# Side-chain changes in a minibinder against a bacterial methyltransferase

The target is a bacterial protein containing a methyltransferase type 12 domain. The site centres on a helical stretch near the start of its sequence, with a loop from much later in the chain alongside.

Target sequence: MRLPGMLRPTAERHFHSIFYLRHNARRQEHLATLGLDLGNKSVLEVGAGIGDHTQFFLDRGCKVLCTEPRGENLDVIRQRFGSNPNVTVDHLDLDGDLPAEAHQYDVVYCYGVLYHLSRPAEALAWMCDRAVDLLLLETCVSYSGEDEPFLVSERASSPSQAITGTGCRPSRVWVMNRLREKMPHVYVTATQPRHRQFPLDWRANGPIASTGLARAVFVASRAPLNLPTLVEELPMVQRRC

Starting binder, 76 residues: MSEKEKALWELMLRLIEIVEDARKKGLSKKETAELLRKELKRFMKEHGDYDILKEMSEDWDDSELVDMAYELKRRM

Backbone model:
């Protein structure tokens, strides 16, 4: 029986842990295929959870500011990385008071966060202002072709955890347009991660039900990127990476 | 221990048993994964849907499901 700072893991926690490790691995596999220059960068990681993505950047020689709004998660991250000189750990809540003066980073990394926010446009703008080179963004989205953020009440959903009680399901169009207000070169990826939550056919009808998720990956850049994995126009059909 | 947690614990043990028995019988990865999917779906029919288990049963490929069951075994 292991007690890593808490009582023994439950069966539910074992299933949850295995699920998220696979989910994270598939997104990181996809990111690694894009052809981006991510070596030896300074990185702002937003919404790190318990820090399962941080090692991807450390393996590439990056220095990471690892941020998370939840204190319990920050404690886990500090336990995992507290002795690593390439990781700094700090609190950041994108729905809270965003720091008026904030350091910039070569790369801003925001995976699986935006759809939990009640003010996603403000959060995107702030993150773009932090990016010297790139914003790497992954979020749940609606299938809608309309330029809409589609705010949702978390009271209507499972306790799955917008901190404010309000999240969103923005359209891909909305995300692209909000990023283009701040960044000169905005792309969606031509491929999807090898994971069910990343659909291949956007022509399917209707917004995803509260239990079904659709996700997309976006790259916003200060410089033009000439990569076959990145497209400026939203694809209606994609392939696995 | 809650009834839900007890049921999930029994599911974990059953998935481990499936991969161990499948190995002894020389079943393919595909055949083994199909047995794991069937057990996940049976569990959800009896106990209600779980988002994580539903996605595993519907989305994960054969290798991933077999590896999941071995990872559960390793954590025992």
């Amino acid at each position: 029986m292991r007690l890593p700072g808490m009582l023994r893991p439950t069966a539910e926690r074992h299933f949850h842990s295995i699920f998220y490790l696979r989910h994270n691995a598939r997104r990181q596999e996809h990111l690694a295929t894009l052809g981006l220059d991510l070596g030896n960068k300074s990185v702002l990681e937003v919404g790190a959870g318990i820090g399962d993505h941080t090692q991807f950047f450390l393996d590439r020689g990056c220095k990471v500011l690892c941020t998370e709004p939840r204190g319990e998660n920050l404690d886990v991250i500090r336990q995992r990385f507290g002795s690593n000189p390439n990781v700094t750990v700090d609190h950041l809540d994108l729905d809270g008071d965003l720091p008026a003066e904030a350091h910039q980073y070569d790369v801003v990394y925001c995976y699986g966060v935006l759809y939990h926010l009640s003010r996603p446009a403000e959060a995107l703008a702030w993150m773009c202002d932090r990016a010297v080179d790139l914003l790497l963004l992954e979020t749940c989205v609606s299938y809608s072709g309309e330029d809409e953020p589609f705010l949702v009440s978390e009271r209507a959903s499972s306790p799955s955890q917008a901190i404010t009680g309000t999240g969103c399901r923005p359209s891909r169009v909305w995300v692209m347009n909000r990023l283009r207000e701040k960044m000169p070169h905005v792309y969606v990826t031509a491929t999807q991660p090898r994971h069910r939550q990343f659909p291949l056919d956007w022509r399917a009808n209707g917004p995803i039900a509260s239990t079904g998720l659709a996700r997309a990956v976006f790259v916003a850049s200060r410089a033009p990127l000439n990569l076959p994995t990145l497209v400026e126009e939203l694809p209606m059909v994609q392939r696995r990476c | 221990m809650s009834e839900k947690e007890k049921a999930l614990w029994e599911l974990m043990l059953r998935l481990i048993e499936i991969v161990e028995d499948a190995r002894k019988k020389g079943l393919s990865k595909k055949e083994t994964a199909e047995l794991l999917r069937k057990e996940l779906k049976r569990f959800m029919k009896e106990h209600g849907d779980y988002d994580i288990l539903k996605e595993m049963s519907e989305d994960w490929d054969d290798s991933e499901l077999v590896d999941m069951a071995y990872e559960l075994k390793r954590r025992m």

Binder helices 1, 3 and 4 meet a target surface that includes the hydrophobic Phe15, Ile18 and Phe19 and the charged Glu12, Arg22, Arg26 and Arg196. Nothing here is measured in a lab: both the structures and the verdict on each change are computed predictions. Each round alters the binder and compares it with the baseline, the best design so far.

## Round 1: p.Asp59Asn and p.Trp60Phe

Binder Asp59, in helix 3, rests against target Arg196, while the loop residue Trp60 covers target Ile18, Phe19 and Arg22. The variant underperforms in silico and is dropped.

Asn59 only grazes the two arginines, and Phe60 keeps Arg22 alone. The salt bridge to target Arg196 passes from binder Glu58 to Glu55. Lost negative charge or reduced packing could be responsible, and this pairing cannot separate them.

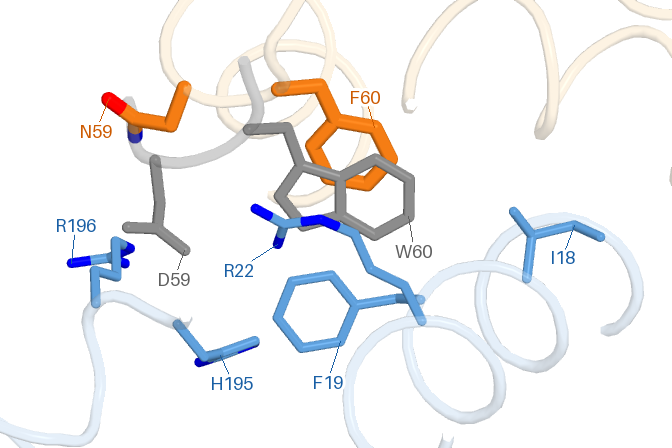
The p.Asp59Asn and p.Trp60Phe changes near target Ile18, Phe19, Arg22 and Arg196, with old side chains gray, new ones orange and target residues blue. Throughout, dashed lines are the polar contacts of just the one model drawn; some don't hold up in repeat predictions, and the text doesn't count them.

## Round 2: p.Ile52Tyr, p.Lys54Ile and p.Glu55Asp

In binder helix 3, Ile52 contacts target His16 and Phe19, Lys54 brushes Arg196, and Glu55 lies against Phe19 and hydrogen-bonds to His195. Together the changes outperform the baseline in silico, and all three are carried forward.

Tyr52 spans target Glu12, Phe15 and Phe19. Asp55 packs against Phe19 and Arg196 and forms a salt bridge with Arg22, while Ile54 stays peripheral. Aromatic packing, the new charge pair and removal of a lysine near an arginine may each help.

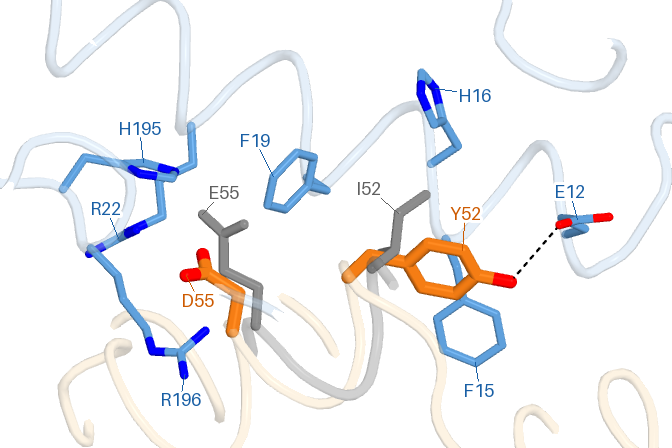
The p.Ile52Tyr and p.Glu55Asp changes among target Glu12, Phe15, Phe19, Arg22 and Arg196.

## Round 3: p.Met68Asn and p.Leu72Ile

Met68 and Leu72 of binder helix 4 both touch target Ile18, and Leu72 also reaches Phe15. In silico the result is level with the baseline, so neither change is kept.

Asn68 hardly meets Ile18, and Ile72 contacts target His14 instead of its former partners. New contacts elsewhere, including binder Glu5 with the backbone of target Glu12, may offset the lost packing.

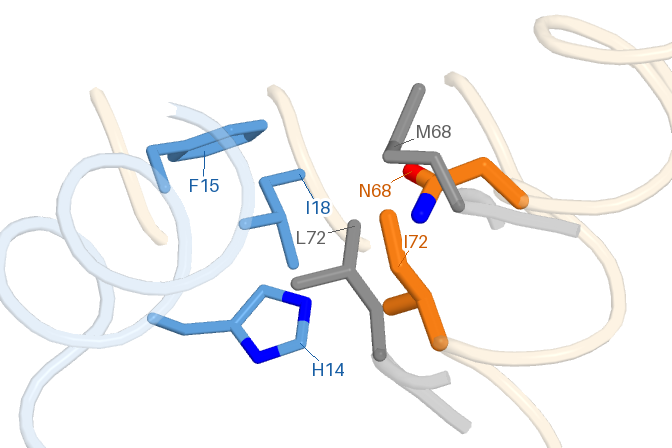
The p.Met68Asn and p.Leu72Ile changes beside target His14, Phe15 and Ile18.

## Round 4: p.Asp51Glu

Binder Asp51, in helix 3, lies against target Thr211. The longer acid makes no appreciable difference in silico, and aspartate stays.

Glu51 makes only glancing contact with target Arg196 and Gln197. With its charge preserved, this position appears to accept either length.

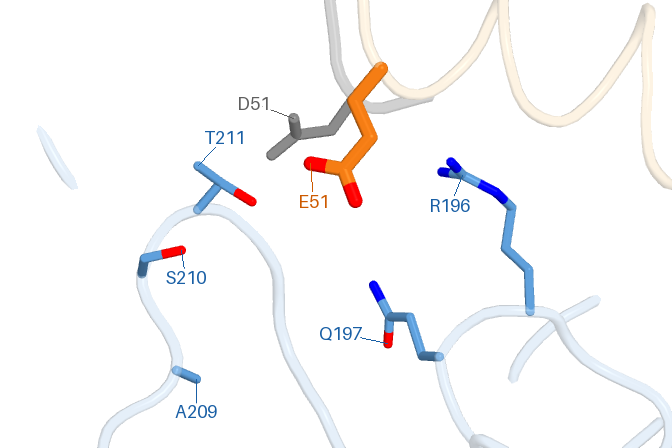
The p.Asp51Glu change near target Arg196, Gln197 and Thr211.

## Round 5: p.Glu64Gln

Glu64 of binder helix 4 forms salt bridges with target Arg22 and Arg26. The glutamine variant underperforms by a wide margin in silico and is discarded.

Gln64 still touches Arg22 and hydrogen-bonds to it, but both salt bridges are gone. The two side chains have nearly the same shape, so negative charge is probably what this arginine pair requires.

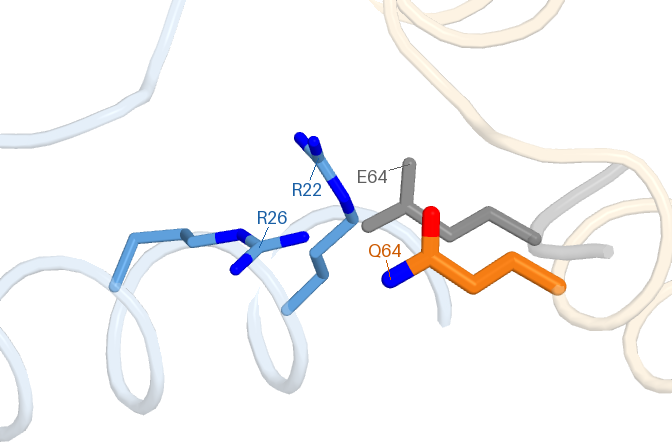
The p.Glu64Gln change facing target Arg22 and Arg26.

## Round 6: p.Ile54Met, p.Asp59Ala and p.Met68Leu

Binder Ile54 skims target Arg196 and Ser210, and Met68 sits on Ile18. In this baseline, binder Asp59 makes a salt bridge with target Arg22 and hydrogen bonds involving backbone atoms with both Arg22 and Arg196. The combination underperforms in silico, leaving the baseline in place.

Met54 remains marginal and Leu68 keeps Ile18, but Ala59 retains only a faint contact with Arg22. Losing the aspartate is the likeliest cause, as it could be in round 1, though neither round isolates it.

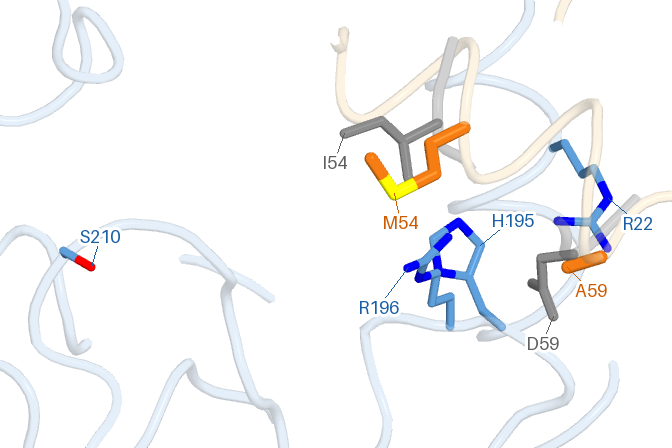
The p.Ile54Met and p.Asp59Ala changes near target Arg22, Arg196 and Ser210.

## Round 7: p.Leu53Ser

Binder Leu53, in helix 3, packs against target Phe15. With serine there, the design heavily underperforms in silico and is set aside.

The variant has no reliable predicted placement on the target, so its contacts cannot be read. A small polar residue may leave a gap beside Phe15 or weaken the binder's own hydrophobic core.

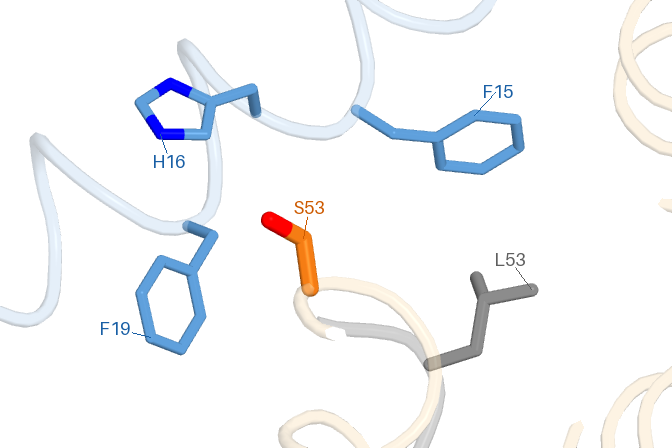
The p.Leu53Ser variant laid onto the earlier design's pose, near target Phe15, His16 and Phe19.

## Round 8: p.Asp55Phe, p.Met68Ile and p.Arg75Leu

Binder Asp55 pairs with target Arg22 and touches Phe19 and Arg196, while Met68 touches Ile18. Binder Arg75, in helix 4, hydrogen-bonds to target His14 and Ser17 and lies against His14 and Ile18. This set greatly underperforms the baseline in silico and is not retained.

The prediction settles on no dependable arrangement. Replacing two charged residues with hydrophobic ones removes the means to make their salt bridge and hydrogen bonds, a plausible cost that cannot be assigned to one change.

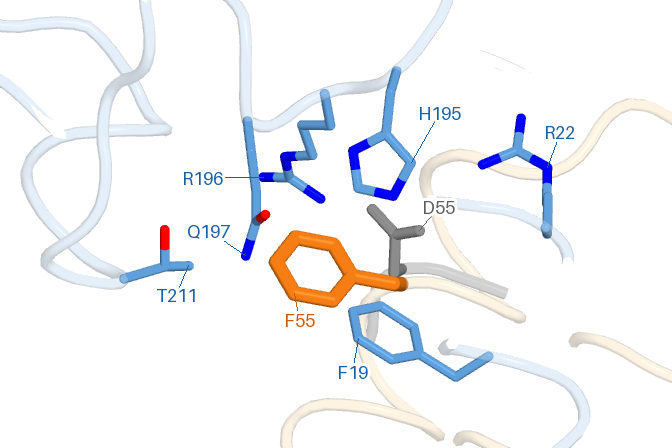
The p.Asp55Phe change near target Phe19, Arg22, His195 and Arg196.

## Round 9: p.Trp60Asp

The binder's loop residue Trp60 lies across target Ile18, Phe19 and Arg22. Aspartate underperforms tryptophan in silico and is not adopted.

Asp60 finds no consistent partner, and neighbouring binder Asp59 loses its contacts with target Arg196. Despite the nearby arginines, this position seems better served by a ring to pack with than by another acid.

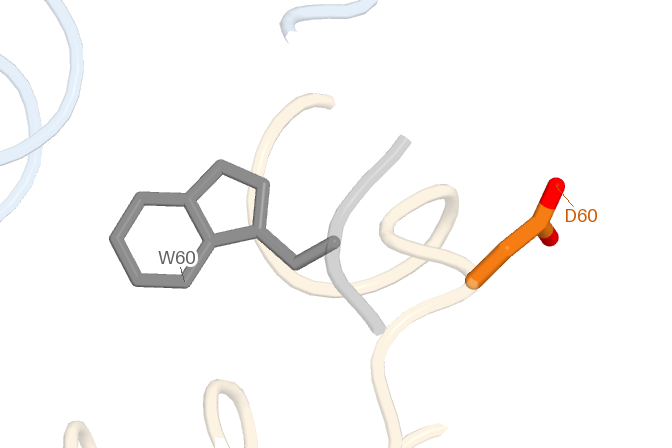
The p.Trp60Asp change, with the old binder laid onto the new pose and no target residue close enough to draw.

## Round 10: p.Met56Phe

Met56 of binder helix 3 contacts target Phe15. The phenylalanine variant outperforms in silico and becomes the baseline.

Phe56 reaches both Phe15 and Phe19, and binder Ile54 now packs against target Arg196. Broader aromatic contact probably outweighs two losses: the salt bridge from binder Glu58 to target Arg196, and the hydrogen bond from binder Arg75 to target His14.

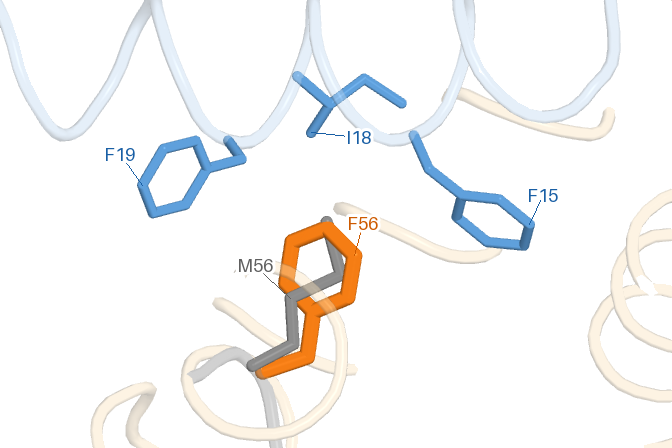
The p.Met56Phe change beside target Phe15, Ile18 and Phe19.

## Round 11: p.Lys4Glu, p.Phe56Met and p.Trp60Phe

Lys4 of binder helix 1 forms a salt bridge with target Glu12. Binder Phe56 touches target Phe15 and Phe19, and Trp60 now touches Ile18 and Arg22. The variant roughly matches the baseline in silico and does not replace it.

Glu4 has no lasting contact, Met56 meets Phe15 and Ile18, and Phe60 meets Arg22. Binder Tyr52 picks up target His16. The contacts do not clearly explain why giving up Phe56 and a salt bridge costs so little here.

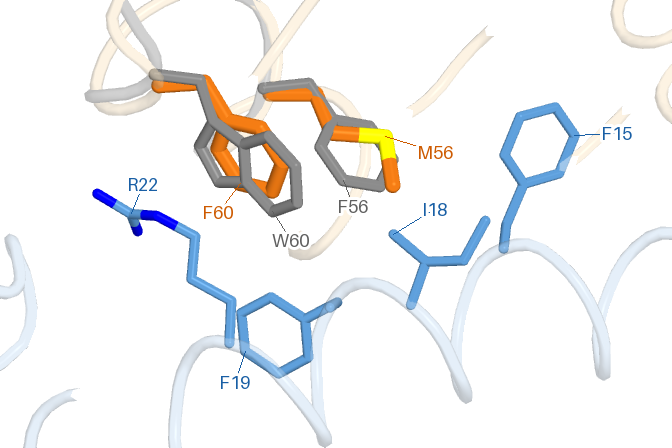
The p.Phe56Met and p.Trp60Phe changes near target Phe15, Ile18, Phe19 and Arg22.

## Round 12: p.Phe43His and p.Trp60Phe

Binder Phe43, in helix 2, has no regular contact with the target, whereas Trp60 lies on target Ile18 and Arg22. In silico this pair outperforms the baseline, and both changes are carried forward.

His43 also makes no regular contact, and Phe60 keeps both partners. Binder Glu5 gains a hydrogen bond to the backbone of target Glu12, while Leu53 loses target Phe15 and Arg75 loses Ile18. These shifts offer no clear explanation. Phe60 has now appeared with three different outcomes, so its value may depend on the accompanying changes.

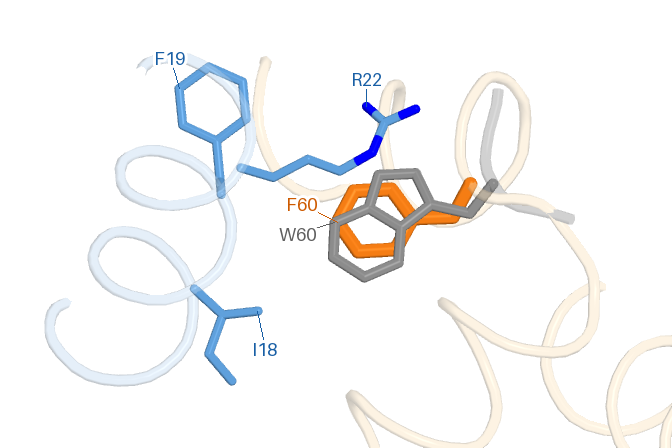
The p.Trp60Phe change near target Ile18, Phe19 and Arg22.

## Round 13: p.Met12Lys

Met12 of binder helix 1 nestles against target Ala11, His14 and Phe15. Lysine underperforms sharply in silico, so methionine remains.

Lys12 hydrogen-bonds to His14 but loses the packing. Hydrogen bonds also disappear from binder Glu5 and Tyr52 to target Glu12, and from binder Asp55 to target His195. A charge in this largely nonpolar spot seems to disturb the wider interface.

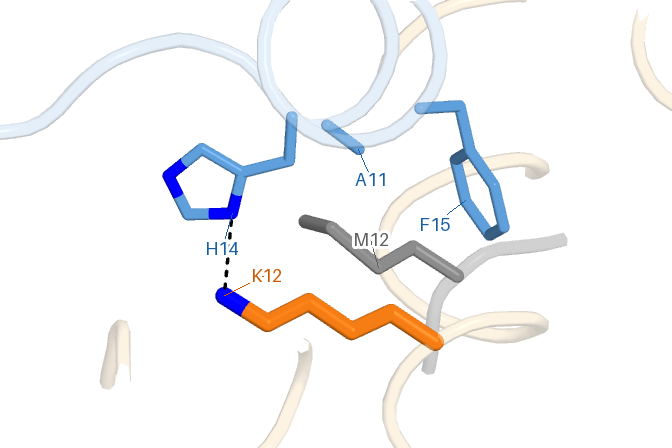
The p.Met12Lys change against target Ala11, His14 and Phe15.

## Round 14: p.Leu8Met, p.Leu11Gln and p.Phe56Leu

Binder Leu8 and Leu11, both in helix 1, touch target Phe15, as does Phe56. Leu8 also reaches target Glu12, and Phe56 reaches Ile18 and Phe19. A large drop follows: the variant underperforms in silico and is dropped.

Met8 adds target Ala11, Gln11 scarcely reaches Phe15, and Leu56 loses Ile18. Binder Glu5 loses its hydrogen bonds to the target backbone. Thinner hydrophobic cover around Phe15 is a reasonable suspect, though no single change can be blamed.

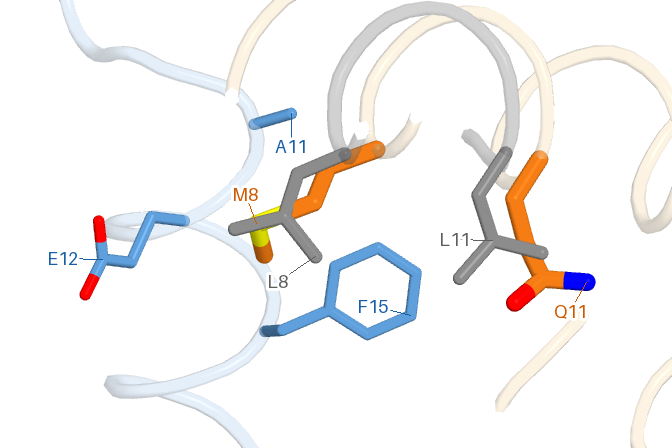
The p.Leu8Met and p.Leu11Gln changes beside target Ala11, Glu12 and Phe15.

## Round 15: p.Glu5Asp and p.Trp9Glu

In binder helix 1, Glu5 touches target Thr10 and Ala11 and hydrogen-bonds to the backbone of Ala11 and Glu12. Binder Trp9 rests on Ala11. The two changes come out about even with the baseline in silico and are not kept.

Asp5 loses those bonds and sits near the like-charged Glu12, while Glu9 only grazes Ala11. Binder Met12 also loses target His14. This edge appears forgiving, which makes the lost Glu5 bonds an unlikely sole explanation for rounds 13 and 14.

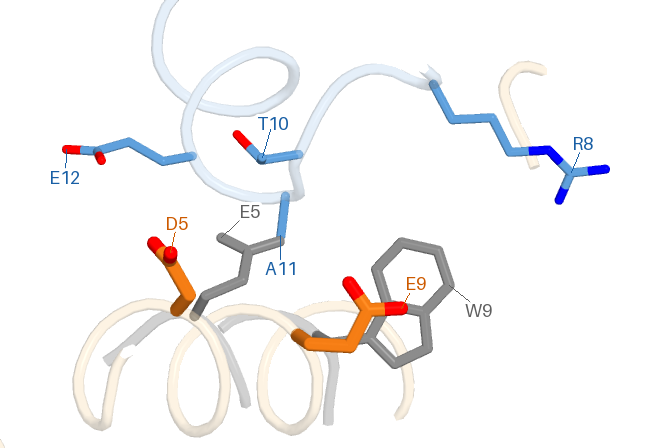
The p.Glu5Asp and p.Trp9Glu changes near target Thr10, Ala11 and Glu12.

## Round 16: p.Met12Ile, p.Arg74Leu and p.Arg75Lys

Binder Met12 contacts target Ala11, His14 and Phe15. In helix 4, Arg74 has no persistent target contact, while Arg75 lies on target His14 and hydrogen-bonds to Ser17. The variant underperforms severely in silico, and the baseline stands.

No trustworthy bound structure emerges. Branched isoleucine may fit less well than flexible methionine, and lysine may not reproduce arginine's hydrogen bonding, but these effects are not separated.

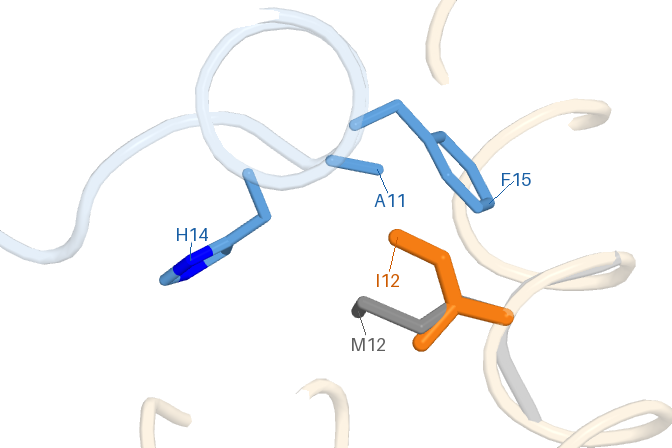
The p.Met12Ile change, with the variant laid onto the earlier design's pose near target Ala11, His14 and Phe15.

## The resulting design

The best design is that of round 12, carrying p.Phe43His, p.Ile52Tyr, p.Lys54Ile, p.Glu55Asp, p.Met56Phe and p.Trp60Phe. It far outperforms the starting binder in silico, and its interface is predicted with confidence.

Final sequence: MSEKEKALWELMLRLIEIVEDARKKGLSKKETAELLRKELKRHMKEHGDYDYLIDFSEDFDDSELVDMAYELKRRM

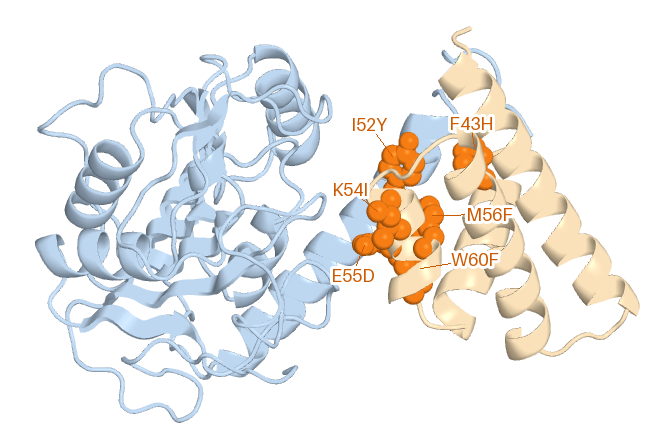
The whole final complex, with the target pale blue, the binder pale orange and side chains that differ from the start as orange spheres.

## What the predictions favor for this target

The predictions favor hydrophobic cover over target Phe15, Ile18 and Phe19. Binder Leu8, Leu11, Met12, Leu15 and Leu72 surround Phe15, while the rings of Tyr52 and Phe56 reach both phenylalanines. Position 60 does best with an aromatic residue against target Ile18 and Arg22. Leu53 also appears important, perhaps as structural support, since it no longer packs on Phe15 in the final design.

Beside that patch, the target's arginines favor acids. The clearest case is binder Glu64, paired with target Arg22 and Arg26. Binder Asp55 and Asp59 finish in salt bridges with target Arg196 and Arg22 respectively, and Arg75 hydrogen-bonds to target Ser17. These three look worth keeping, although they are only altered alongside other residues.

Single changes argue against lysine at binder position 12, serine at 53, aspartate at 60 and neutral glutamine at 64. Binder positions 4, 5, 9, 51, 68 and 72 appear more tolerant, at least in the substitutions and combinations that leave the prediction level.